# Minibinder design against Bactrocera latifrons alcohol dehydrogenase

Target, alcohol dehydrogenase from Bactrocera latifrons: MNINLIGLINTTLEAIPLMDKNKKGRGGVIVNIASVLGLEPAPPTAVYCASKFGVMGFSRSLGDPHYYEHTGIAVVTFCPGLTDTPLKNNIATKYTFDYSKEIGEKLNNSKTQKPEICGQHLAQVVELMDNGAIYISNQGTLTKVKPSVYWEPTY

Starting minibinder: MLLLVPMVSAKGNEVTLTLELDDKGRPVDEDSARIEFDEDSNLDDEERQYYIAMKDEYLEQFQ

None of these binders has been made or assayed, so every structure and binding effect is a prediction.

## Step 1: K11E/Q61S

The binder carrying K11E/Q61S scores below the starting design. Its helix residue Q61 packs against target Q120 and A123, which the shorter serine only grazes. The loop replacement K11E gives up a marginal contact with target K94. Lost helix packing is a plausible cause, though the replacements are not separated.

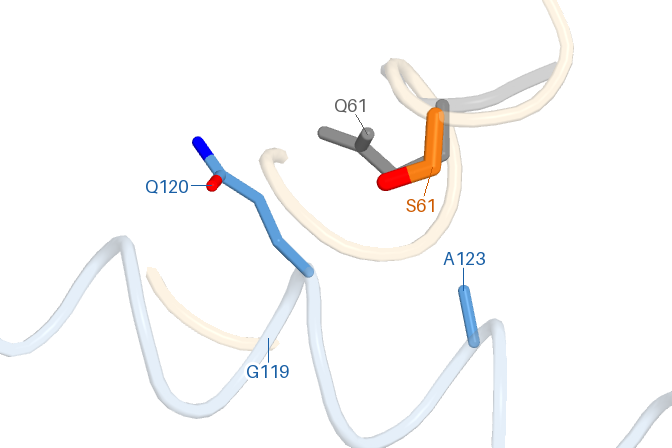
Q61S beside target G119, Q120 and A123, with the old side chain gray, the new one orange and target residues blue. Each close-up shows one of several predicted models, with close polar atoms joined by dashes; some don't hold up in repeat predictions, and the text doesn't count them.

## Step 2: L2M/G12H

With L2M/G12H, predicted binding is far weaker, and the binder cannot be placed reliably. In the incumbent, L2 on strand 1 packs against target M19 and pairs its backbone with G27 and V29. Binder G12, starting strand 2, brushes target N2, I3 and N4, where histidine may not fit.

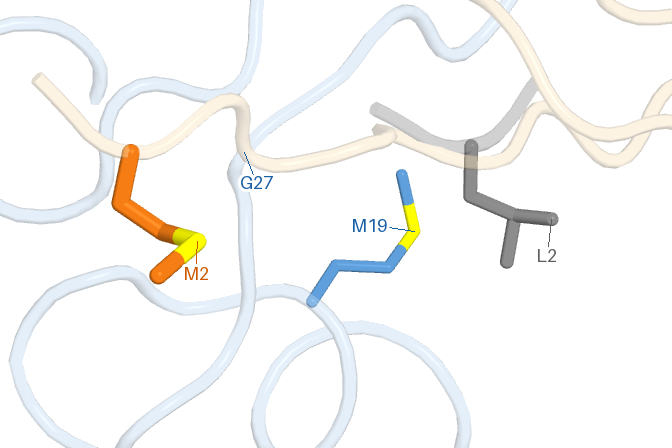
L2M overlaid on the earlier pose, near target M19 and G27.

## Step 3: G12M/R26L

G12M/R26L brings a large predicted loss, again without a trustworthy binding mode. Leucine cannot reproduce the salt bridge from binder loop residue R26 to target E127, and methionine adds bulk at position 12. Both failures to dock share an enlarged residue 12, which suggests crowding there.

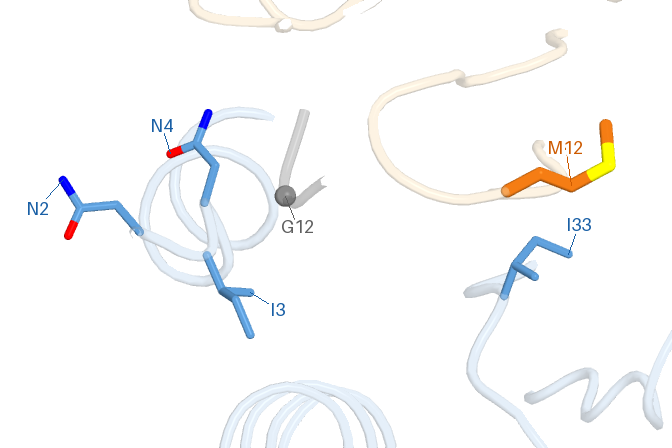
G12M overlaid on the earlier pose, near target N2, I3, N4 and I33.

## Step 4: P6N/E14L

Computed binding goes up with P6N/E14L, which becomes the incumbent. Proline has no backbone NH for strand pairing. Binder N6 makes backbone hydrogen bonds with target V31 and I33, also hydrogen-bonds to T12 and N32, and keeps the packing on L8. On strand 2, E14L trades a hydrogen bond to target T11 and contact with G7 for nonpolar packing on L8 and T11. Either the extended pairing or the new packing could drive the gain.

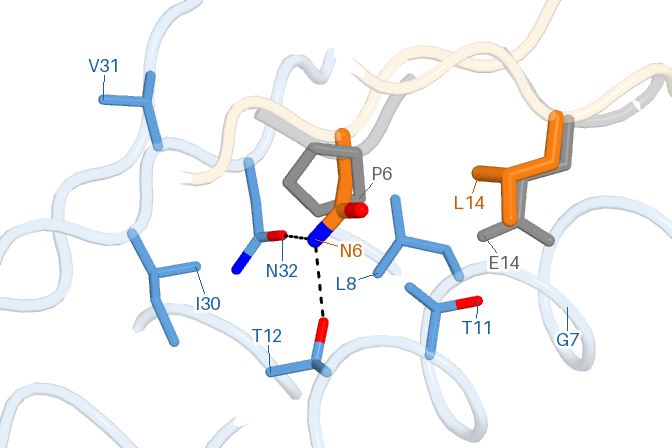
P6N/E14L with target G7, L8, T11, T12, I30, V31 and N32.

## Step 5: L2V/E47D

L2V/E47D scores level with the incumbent, which stays. Binder V2 preserves the contact with target M19 and the backbone pairing, so a smaller hydrophobe appears sufficient. On the binder helix, D47 loses the packing of E47 against target P86 and K88, at no evident net cost.

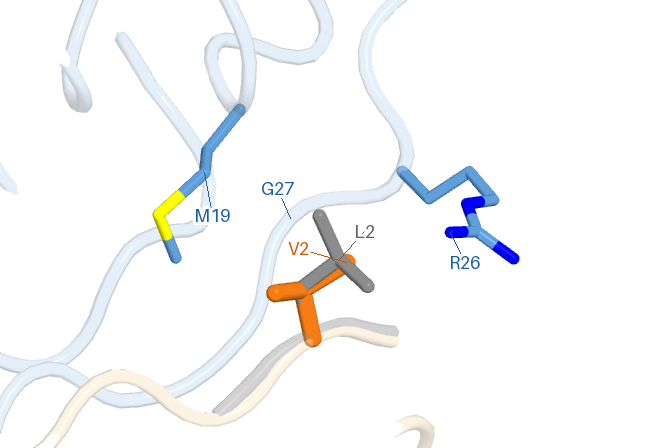
L2V near target M19, R26 and G27.

## Step 6: G12A/R26K

The G12A/R26K variant is expected to be a weaker binder. Binder K26 retains the salt bridge to target E127, while A12 gains packing and a backbone hydrogen bond with target N4. These contacts do not explain the loss. Position 12 may prefer glycine's backbone freedom, or lysine may be an imperfect substitute for arginine.

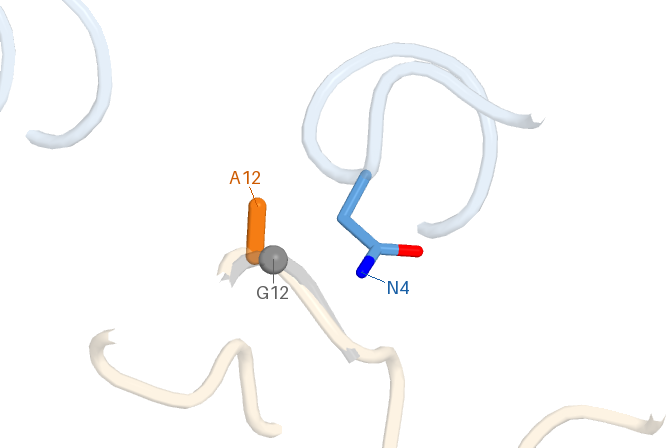
G12A next to target N4.

## Step 7: L14Y/L17S

Computed binding goes down sharply with L14Y/L17S. Like the original glutamate, binder Y14 touches target G7 and hydrogen-bonds to T11, giving up leucine's packing on L8. L17, also on strand 2, has little target contact to lose, but serine could weaken the binder's own core. Binder V5 also loses target V31 and L122, hinting at a wider disturbance.

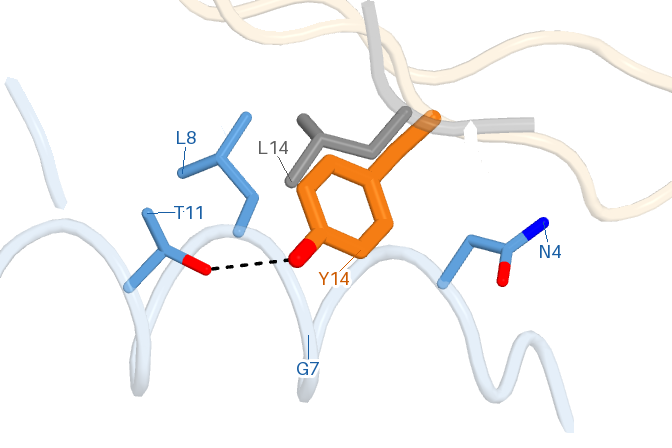
L14Y among target N4, G7, L8 and T11.

## Step 8: L3I/Q61N

L3I/Q61N scores far below the incumbent. On strand 1, I3 still packs on target V29 and V126, but binder M1 and L2 lose their contacts with target G27. Binder N61 reaches target A123 but not Q120. Branching near the backbone may shift the strand, and shortening residue 61 again accompanies a loss.

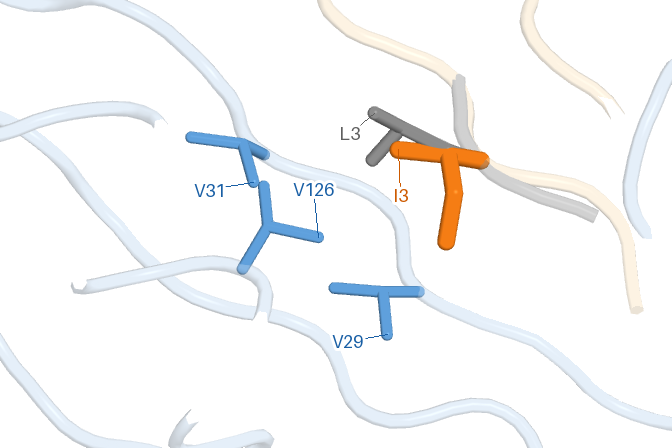
L3I with target V29, V31 and V126.

## Step 9: L17F/Y58F

Predicted binding is essentially unchanged by L17F/Y58F, and neither replacement is kept. On the binder helix, F58 loses target G119 but still covers L122, A123 and V126, suggesting that the ring matters more than the hydroxyl. Binder F17 makes no lasting target contact.

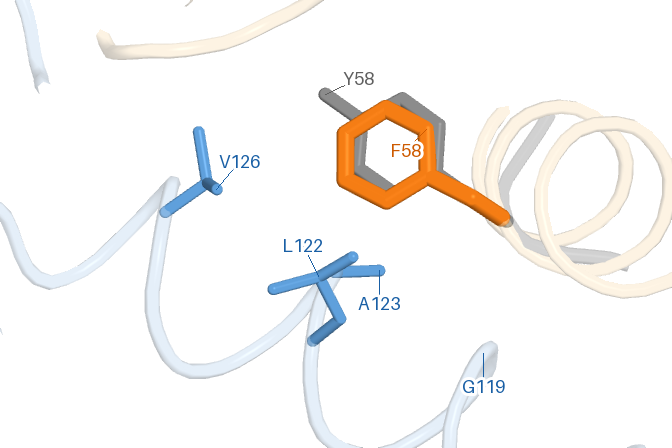
Y58F against target G119, L122, A123 and V126.

## Step 10: S9V/L21F

For S9V/L21F, the predicted loss is large. Binder position 9 only skims target N4 either way. On strand 2, F21 keeps target V29 but loses V126, and binder R26 and F62 both disengage from target E127. The larger ring may be displacing this end of the binder.

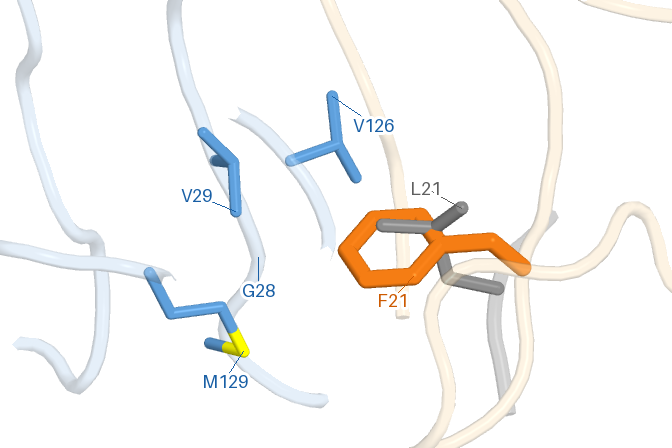
L21F near target G28, V29, V126 and M129.

## Step 11: M7D/D44T

M7D/D44T yields a predicted gain and is carried forward. On strand 1, D7 keeps methionine's contact with target I33 and adds a salt bridge to K52. The loop replacement D44T gives up a salt bridge to target K88, while binder K11 gains packing on L87. A charge pair beside the paired strand may be worth more than one on a loop, though neither replacement is tried alone.

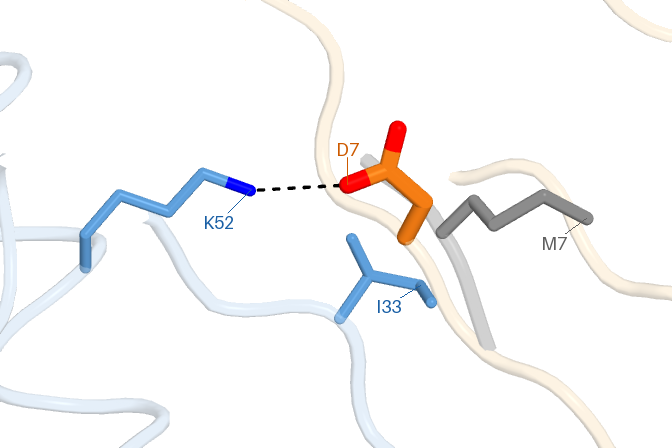
M7D beside target I33 and K52.

## Step 12: L4Y/F62L

Predicted binding is weaker with L4Y/F62L. Binder Y4 keeps the strand's backbone pairing, but its side chain moves from target T11 and I30 to A15 and M19, perhaps because the ring does not fit leucine's site. At the helix end, L62 loses the packing of F62 on target A123 and scarcely reaches E127.

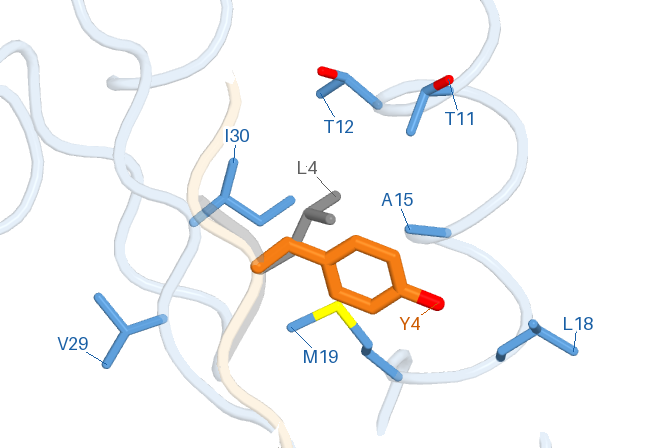
L4Y with target T11, T12, A15, L18, M19, V29 and I30.

## Step 13: A10E/D38Q

A10E/D38Q scores about the same as the incumbent and is not adopted. Binder loop residue 10 exchanges target I91 for packing on Y48 and L87 and a backbone hydrogen bond to K94. In another binder loop, Q38 preserves the hydrogen bond to target N4, which apparently needs no charge.

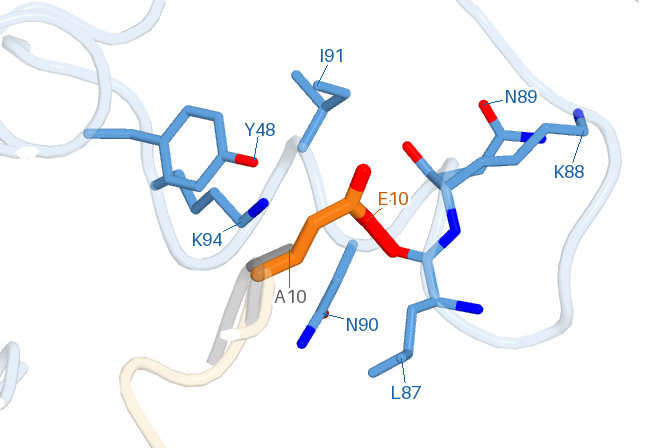
A10E near target Y48, L87, K88, N89, N90, I91 and K94.

## Step 14: A10E/K24D

Computed binding holds steady with A10E/K24D, so the incumbent remains. This time binder E10 retains target I91 while adding Y48 and L87, yet the extra contact brings no net benefit. Binder loop residue 24 stays on the fringe of target E127 and M129 with either charge.

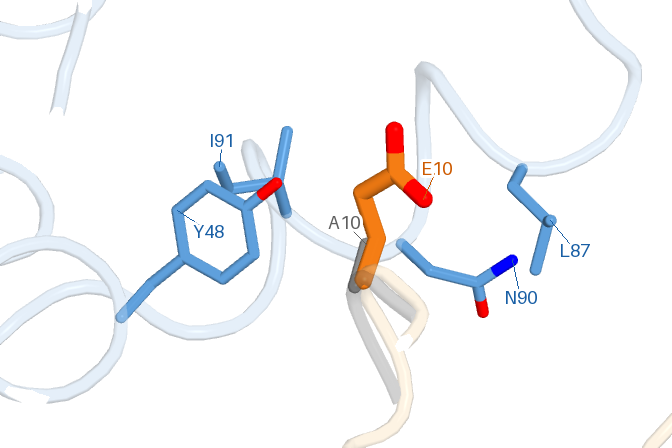
A10E with target Y48, L87, N90 and I91.

## Step 15: L3G/E57M

L3G/E57M is expected to bind more weakly. Binder G3 has no side chain to cover target V29 and V126, and neighboring L2 loses its backbone bond to G27. On the helix, M57 keeps target E116 but loses G119 and the hydrogen bond to Q120. Either replacement could account for the decline.

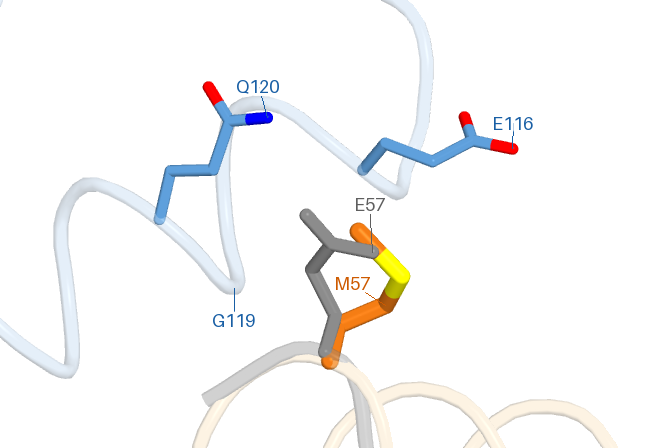
E57M beside target E116, G119 and Q120.

## Step 16: L21I/K24D

L21I/K24D leaves predicted binding about where it is and is set aside. Binder D24 remains peripheral. Like F21, binder I21 holds target V29 and loses V126, but the E127 contacts survive. Losing V126 alone therefore seems unlikely to explain step 10.

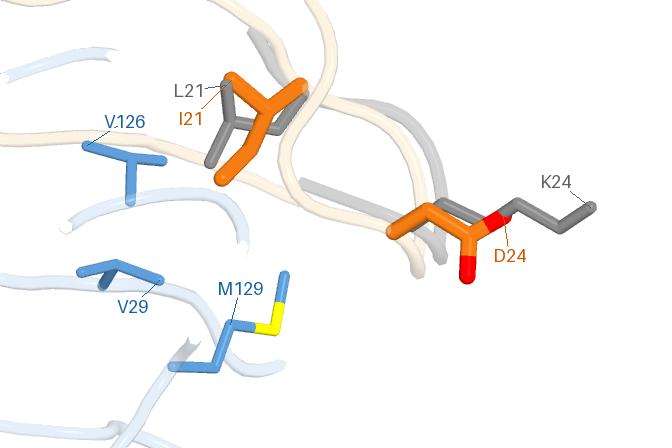
L21I/K24D near target V29, V126 and M129.

## Step 17: V8I/R34E

With V8I/R34E, computed binding shows no clear change, and the incumbent stands. On strand 1, I8 adds packing on target L5 and V55 while retaining L8 and the backbone hydrogen bond to K52. Binder residue 34, on strand 3, has no stable target contact in either form.

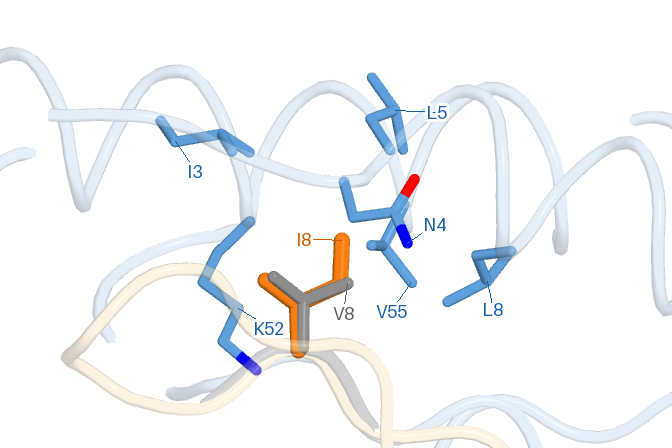
V8I among target I3, N4, L5, L8, K52 and V55.

## Final design

The best design combines P6N/E14L with M7D/D44T. It scores above the start, and its modelled interface is confident.

Final sequence: MLLLVNDVSAKGNLVTLTLELDDKGRPVDEDSARIEFDEDSNLTDEERQYYIAMKDEYLEQFQ

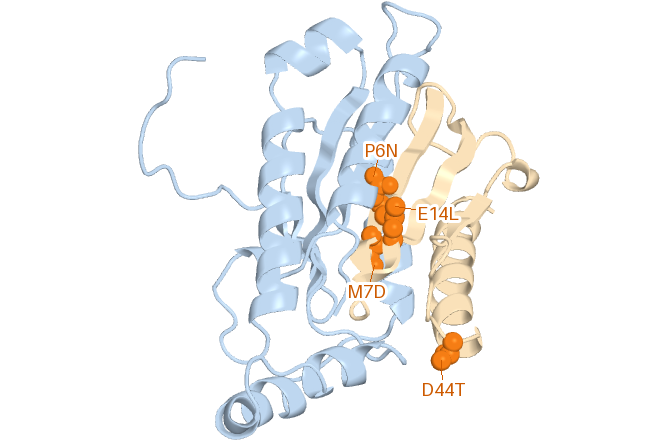
The final complex, with the target pale blue, the binder pale orange and side chains that differ from the start as orange spheres.

## What the target wants

The predictions favor a binder strand whose backbone pairs along target G27 to I33. Leucines suit binder positions 3 and 4, against target V29/V126 and T11/I30, while position 2 accepts leucine or valine. The best design extends the pairing with asparagine at 6, faces target K52 with aspartate at 7, and covers target L8 with leucine at 14.

On the binder helix, the models favor aromatics at 58 and 62 over target L122 to E127, with long polar side chains at 57 and 61 reaching Q120. Binder R26 supplies a positive partner for target E127. Binder Y50 and Y51 cover target L87 but are never varied.

The predictions argue against replacing binder G12, placing aromatics at 4, 14 or 21, changing L3 to isoleucine or glycine, putting serine at 17, and shortening residues 61 or 62. Because every step changes two residues, these position-by-position preferences remain inferences.